Student: The target is a TfoX/Sxy family protein from Pokkaliibacter, possibly just one domain: MALLPNLGPKSAALLAAIGITQAEQIAELGAVGVYHRLEQAGMKVSLNLLWAMAAGLQQRHWTALTASEKARLLMELEEWREWQRMSHAAADSGDT

The starting binder is a nanobody, numbered sequentially along its chain: EVQLVESGGGLVQAGGSLRLSCVASGIIFRSRLNAWYRQPPGNERDWVATIARGTILLADSVKGRFTVSRDNAKNTLYLQMNSLEPEDTATYYCWDNRNRIWGQGTLVTVSS

The two are predicted to dock like this:
């Protein structure tokens, strides 16, 4: 059972390592949610995997993803990363 | 309170260049997602450029002509606009994703 368009064996193995083996799981979490889980698990993944999953969920080749769509995905990813800092004042806001 | 202030807009002839600045107060830009948007007269606000940790993205319509950067020492976001075209005429807005705020905008008018 193929996970999604644009995903090869290496990507599938990374996803399986965090318990993601079905396209439905990726659709439920969303591409950004899955990508963030890979980050949290310590996997070294490139943004190309994020593009591949986002496009694949729409049955599009990853090269068809526009720069605007990528910018929206990055905004969503930054929201997940901010949330994971547990809403603590980050070092870049300057207070202790 | 957090505030973003754009400057550097004006009237320029086609083929010309402008550099827009966005100075932040009450926040630090370093390592955050910031963006430039523009709103052409009578149209919706369109995405132009994003800068985030390790990543710069540009809209296809400005790729190769515009660049985005940050100067952490001055807490300033820049948009360098080269080879300007009449279609670039718009009010340009700075965006800070963490605080979800816009600046007041700076008008760019490109004449043919």
């Amino acid at each position: 059972m193929a996970l999604l368009p644009n995903l090869g064996p290496k990507s599938a193995a990374l996803l399986a390592a965090i318990g993601i083996t079905q396209a439905e799981q990726i659709a439920e979490l969303g591409a950004v949610g899955v990508y963030h889980r890979l980050e949290q698990a310590g996997m070294k993944v490139s943004l190309n995997l994020l593009w591949a999953m986002a496009a694949g969920l729409q049955q599009r080749h990853w090269t068809a993803l526009t720069a605007s769509e990528k910018a929206r995905l990055l905004m969503e990813l930054e929201e997940w990363r901010e949330w994971q800092r547990m809403s603590h004042a980050a070092a870049d806001s300057g207070d202790t | 309170e957090v505030q973003l202030v754009e400057s550097g807009g004006g009237l320029v002839q086609a083929g010309g260049s402008l550099r827009l600045s966005c100075v932040a107060s009450g926040i630090i830009f370093r390592s955050r997602l910031n963006a430039w948007y523009r709103q052409p007269p009578g149209n919706e606000r369109d995405w132009v450029a994003t800068i985030a940790r390790g990543t710069i993205l540009l809209a296809d319509s400005v790729k190769g002509r515009f660049t985005v950067s940050r100067d952490n020492a001055k807490n300033t976001l820049y948009l360098q606009m080269n080879s300007l075209e009449p279609e670039d005429t718009a009010t340009y807005y700075c965006w800070d994703n963490r605080n979800r705020i816009w600046g007041q905008g700076t008008l760019v008018t490109v004449s043919s």

Where do they meet?

Tutor: On a helical face of the target. The binder's CDR1 Leu33 lies against target Leu74, Met75 and Glu78, and its CDR2 Leu57 against Lys70, Ala71 and Leu74. Framework Trp47 covers target Ala67, Ser68 and Ala71, while binder Arg32 and Arg100 form salt bridges with Glu82 and Glu79, respectively. All structures and binding effects here are computed, not measured. Each mutant is compared with the parent, the leading design at that point.

Student: What do L57I and N97G do to the binder?

Tutor: Computed binding goes down sharply. Leu57 rests on target Lys70, Ala71 and Leu74, and Asn97 in CDR3 on Met75, but the mutant cannot be placed reliably. Isoleucine branches nearer the backbone and glycine has no side chain, so either could spoil the fit.

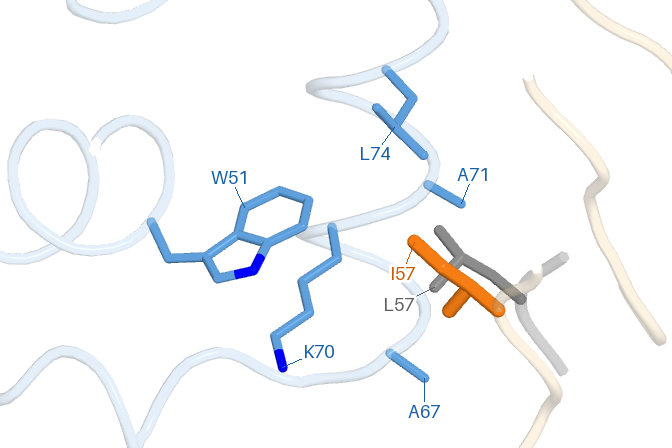
L57I near target Trp51, Ala67, Lys70, Ala71 and Leu74, with the old side chain gray, the new one orange and target residues blue. Each close-up shows one of several predicted models, with close polar atoms joined by dashes; the text counts only contacts that most of the models share.

Student: And G54D with R100K?

Tutor: This mutant scores above the parent and replaces it. In CDR2, Gly54 has no lasting contact, whereas Asp54 forms a salt bridge with target Arg81, despite nearby Glu39. In CDR3, Lys100 preserves the bridge to Glu79. The added charge pair may help, but the pose also shifts, and neither substitution is isolated.

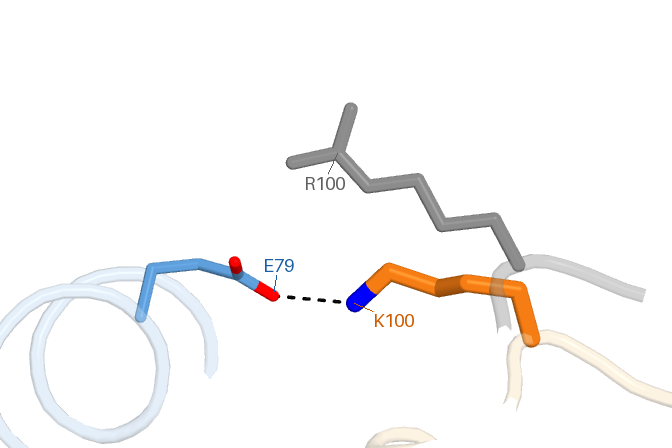
R100K beside target Glu79.

Student: What about R53I and A59W, both in CDR2?

Tutor: They are predicted to be neutral, so the parent stays. Arg53 sits near target Arg81, another positive charge, while Ile53 just grazes it. Removing that possible repulsion brings no evident gain. Neither alanine nor tryptophan at 59 engages the target.

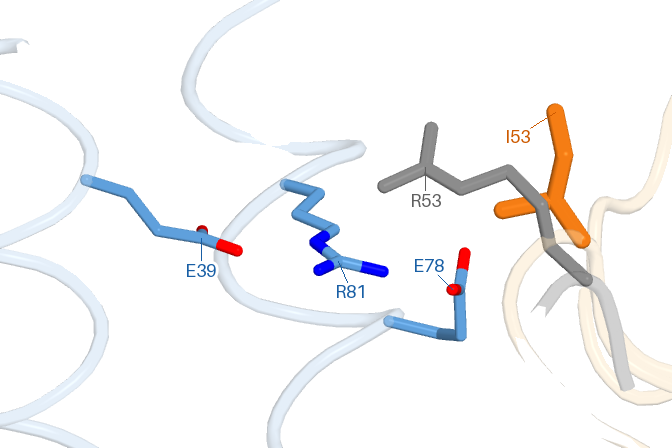
R53I with target Glu39, Glu78 and Arg81.

Student: How do T55F and W95I fare?

Tutor: They are predicted to destabilize the complex severely. In the parent, CDR2 Thr55 leans on target Leu47 and CDR3 Trp95 brushes Met75. The mutant has no dependable binding mode. Phenylalanine may be too bulky, or losing tryptophan may unsettle the nanobody itself.

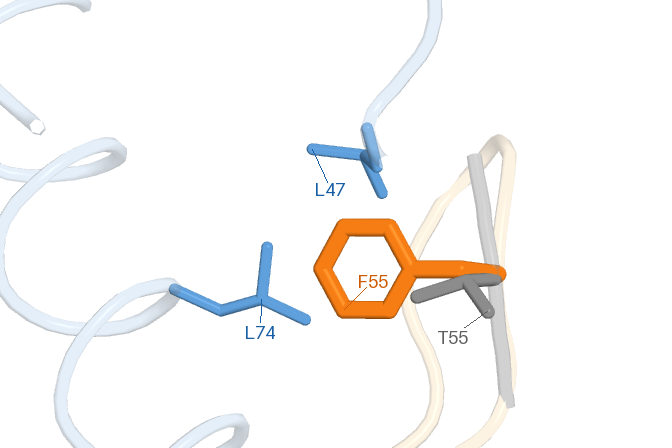
T55F overlaid on the parent's pose, with target Leu47 and Leu74.

Student: Suppose the binder gets S31G and A52L.

Tutor: Computed binding goes up, and both are carried forward. In CDR2, Ala52 scarcely reaches target Leu74, but Leu52 settles against Leu74 and Glu78. In CDR1, Gly31 lightly touches Glu78, where serine has no regular contact. Leucine plausibly fills spare room with nonpolar surface, though glycine may contribute too.

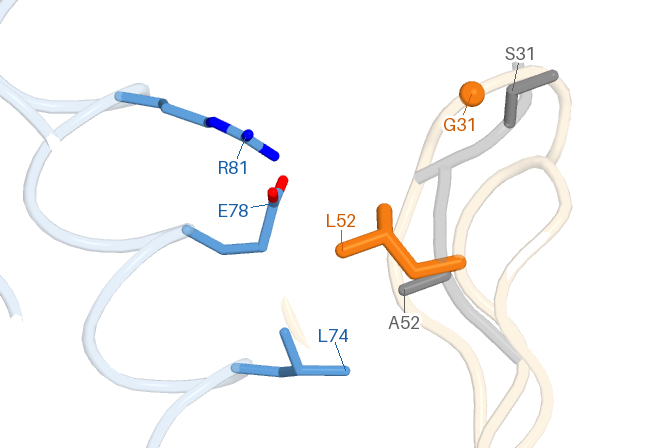
A52L and S31G with target Leu74, Glu78 and Arg81.

Student: What happens with L33R and L57A?

Tutor: The mutant scores far below the parent, and its placement is uncertain. Both leucines normally meet target Leu74, with Leu33 also covering Met75 and Glu78. Arginine brings charge to a largely greasy patch, and alanine probably leaves a gap.

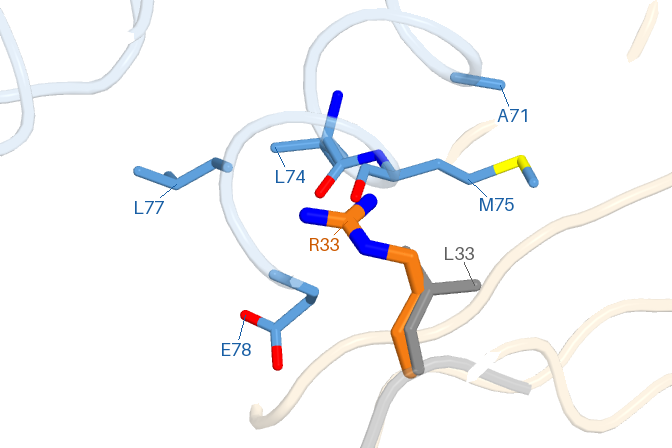
L33R overlaid on the parent's pose, with target Ala71, Leu74, Met75, Leu77 and Glu78.

Student: And T55M together with R98N?

Tutor: The pair is predicted to impair binding. Met55 only skims target Leu47 and Leu74, whereas threonine fits against Leu47. In CDR3, Asn98 still contacts target Glu82 but lacks the salt bridge Arg98 makes there in this parent. Escaping the positive charge of target Arg85 apparently does not compensate.

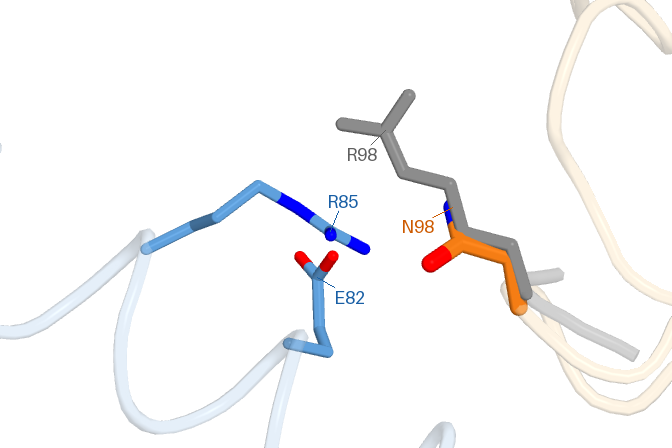
R98N with target Glu82 and Arg85.

Student: What is the result of L58A and K100T?

Tutor: They are predicted to be strongly deleterious, leaving no credible pose. Leu58 in CDR2 only brushes target Ala67, while Lys100 pairs with Glu79. Threonine cannot supply that charge, although shrinking Leu58 could also disturb its loop.

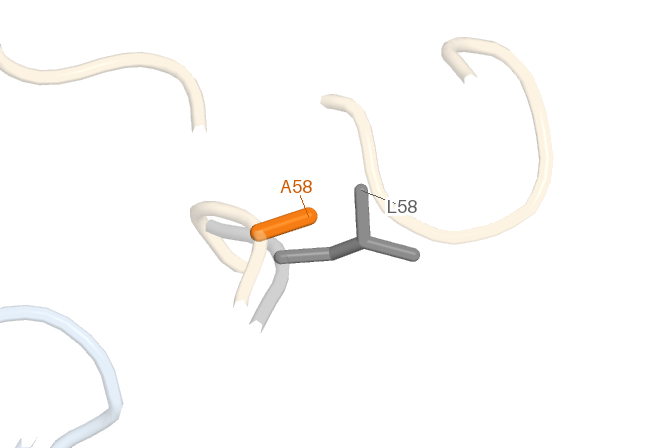
L58A, with no target residue close enough to be drawn.

Student: How about L33E with L57P?

Tutor: Computed binding drops steeply, and the mutant finds no convincing position. The parent's leucines flank target Leu74. Glutamate would put a negative charge near target Glu78, and proline may distort the backbone that presents residue 57 to Lys70 and Ala71.

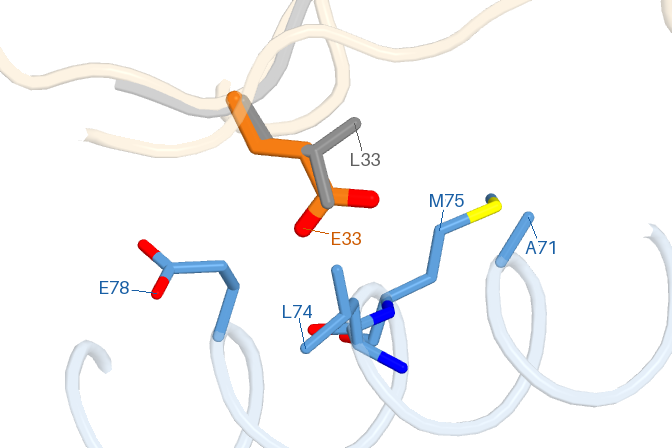
L33E overlaid on the parent's pose, with target Ala71, Leu74, Met75 and Glu78.

Student: L33M and L52V both keep nonpolar side chains. What do they do?

Tutor: They are predicted to impair binding greatly, with no trustworthy pose. Leu33 and Leu52 both lie against target Leu74 and Glu78. Methionine is longer and more flexible, and valine is shorter, suggesting that shape matters as well as hydrophobicity at one or both positions.

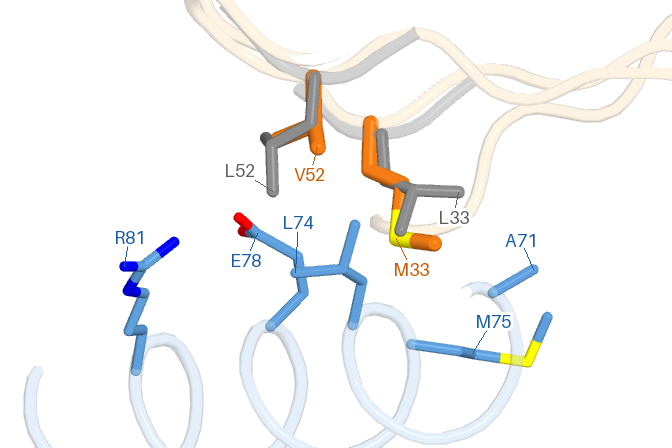
L33M and L52V with target Ala71, Leu74, Met75, Glu78 and Arg81.

Student: What of L58I and N99D?

Tutor: They are predicted to stabilize the complex, and this mutant becomes the parent. Ile58 grazes target Ala67 just as leucine does, and CDR3 residue 99 has no persistent contact in either form. Binder Arg32 is no longer near target Arg85, which might ease repulsion, but the substituted residues' own contacts do not explain the gain.

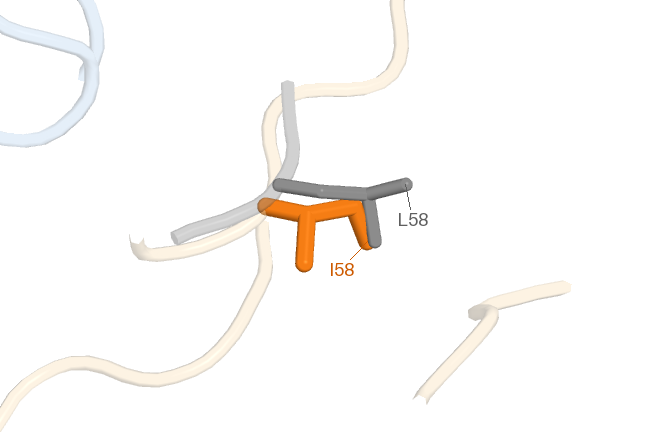
L58I, with no target residue near enough to show.

Student: And if the substitutions are L57V and K100S?

Tutor: The mutant scores well below the parent. Val57 keeps target Lys70 and picks up Ala67, but loses Ala71 and Leu74. Ser100 gives up the bridge to Glu79, and binder Asn97 comes away from Met75. Both packing and charge pairing suffer, so either substitution could be responsible.

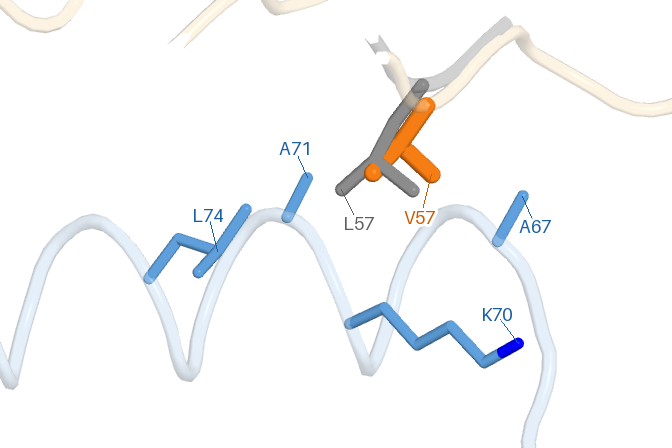
L57V with target Ala67, Lys70, Ala71 and Leu74.

Student: What does L33G do alongside I58L?

Tutor: Computed binding goes down a long way. Gly33 makes a backbone hydrogen bond to target Glu78, but leucine's packing against Leu74 and Met75 disappears. Binder Thr55 gains contact with Leu74, and Asn97 hydrogen-bonds to Glu78 and the Met75 backbone. Residue 58 still skims Ala67, and earlier parents carry leucine there, so Gly33 is the likelier cause. New hydrogen bonds seem a poor exchange for the lost packing.

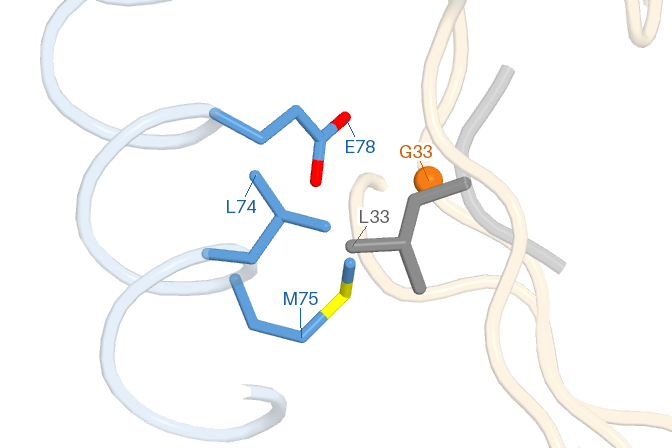
L33G with target Leu74, Met75 and Glu78.

Student: How does the binder respond to L57G and I58M?

Tutor: They are predicted to be highly deleterious, and the pose becomes unreliable. Glycine removes the side chain covering target Lys70, Ala71 and Leu74 and may loosen the backbone. Methionine replaces an isoleucine with only marginal contact to Ala67, so its part is unclear.

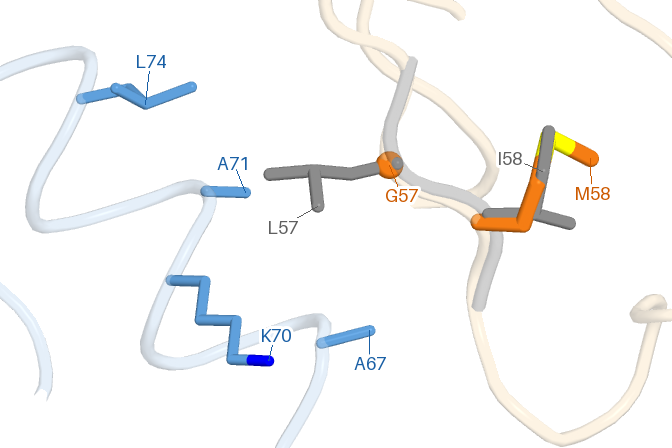
L57G and I58M overlaid on the parent's pose, with target Ala67, Lys70, Ala71 and Leu74.

Student: And W95Y with R98K, in CDR3?

Tutor: The mutant scores about level with the parent, which is retained. Tyr95 brushes target Met75 as tryptophan does. Arg98 in this parent merely sits near target Arg85, whereas Lys98 lies against Glu82 and forms a salt bridge. Keeping an aromatic ring and a positive charge seems tolerated, but the new bridge yields no net gain.

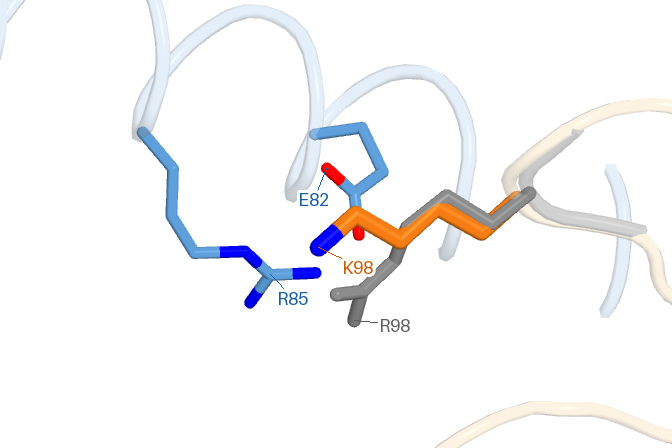
R98K with target Glu82 and Arg85.

Student: What about R53Q and K100A?

Tutor: This combination is predicted to destabilize the complex. Gln53 removes the positive charge near target Arg81 and makes no lasting contact, while Ala100 loses the bridge to Glu79. Since the earlier mutant with Ile53 is neutral, I suspect the missing lysine.

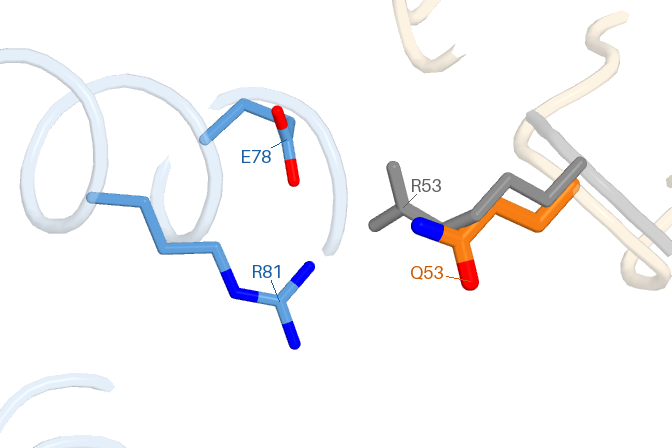
R53Q with target Glu78 and Arg81.

Student: How do L57D and R98Q turn out?

Tutor: Computed binding falls heavily, with no well-defined pose. Aspartate might seem to suit target Lys70, but Leu57 also covers Ala71 and Leu74, where burying a charge would be costly. Glutamine removes the positive charge near target Arg85, and any benefit from that is hidden.

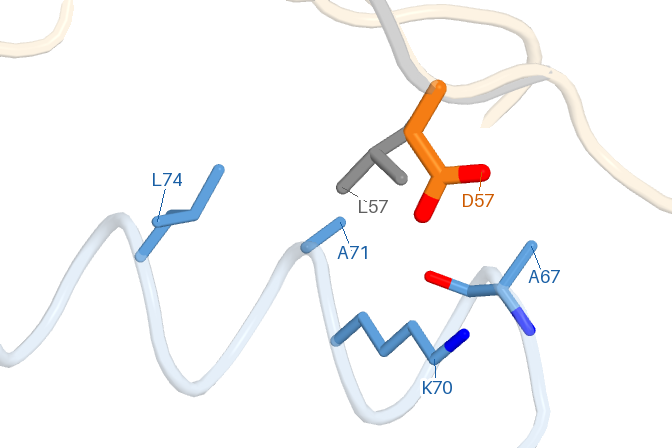
L57D overlaid on the parent's pose, with target Ala67, Lys70, Ala71 and Leu74.

Student: And L52F with T55L?

Tutor: They are predicted to impair binding substantially. Leu52 in this parent contacts target Glu78, and Phe52 adds Leu74. Leu55 also meets Leu74, abandoning threonine's contact with target Leu47. Two larger side chains may crowd the same spot, though the contacts alone do not establish that.

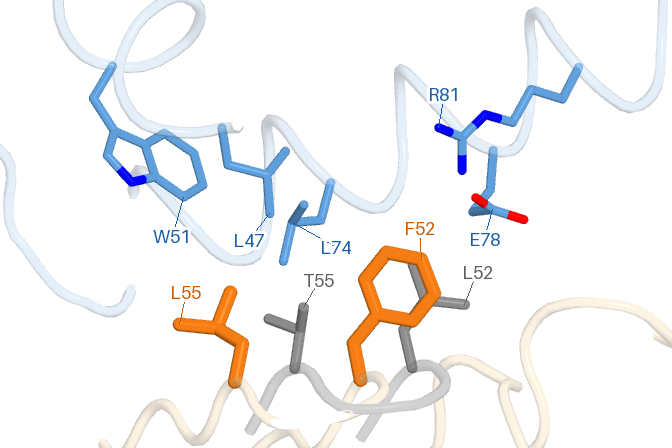
L52F and T55L with target Leu47, Trp51, Leu74, Glu78 and Arg81.

Student: So which design leads overall?

Tutor: The one carrying S31G, A52L, G54D, L58I, N99D and R100K. It scores far above the start, with moderate confidence in its modelled interface: EVQLVESGGGLVQAGGSLRLSCVASGIIFRGRLNAWYRQPPGNERDWVATILRDTILIADSVKGRFTVSRDNAKNTLYLQMNSLEPEDTATYYCWDNRDKIWGQGTLVTVSS

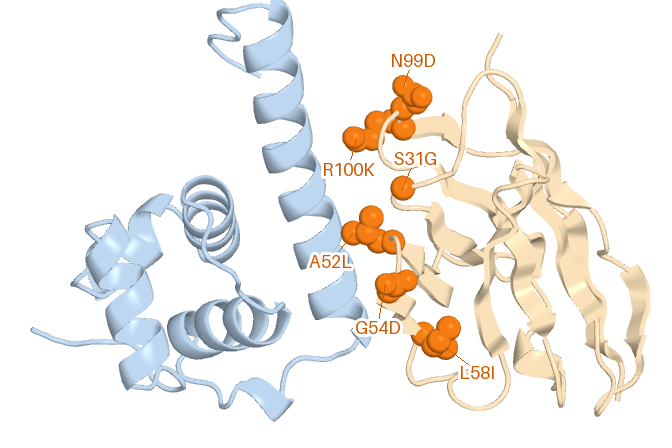
The whole final complex, with the target pale blue, the binder pale orange and side chains that differ from the start as orange spheres.

Student: What does this target want from a binder?

Tutor: The predictions favor close nonpolar packing around target Ala71, Leu74 and Met75, carried by binder Leu33 and Leu57. Every mutant altering either leucine scores far below its parent, even with similar side chains, though each includes another substitution. Around them, the favored design has Leu52 against target Glu78, a compact Thr55 against Leu47 and Asn97 against Met75. Trp47 covers Ala67, Ser68 and Ala71, but is never varied.

The predictions also favor a positive side chain at binder position 100, facing target Glu79. Asp54 arrives in a beneficial pair, but its bridge to Arg81 is not evident in the final model, so its role is less certain. Binder positions 53 and 59 appear more forgiving, as do conservative swaps at 95 and 98. What the predictions disfavor is shrinking, reshaping or charging the central leucines, enlarging Thr55, and removing the charge at 100.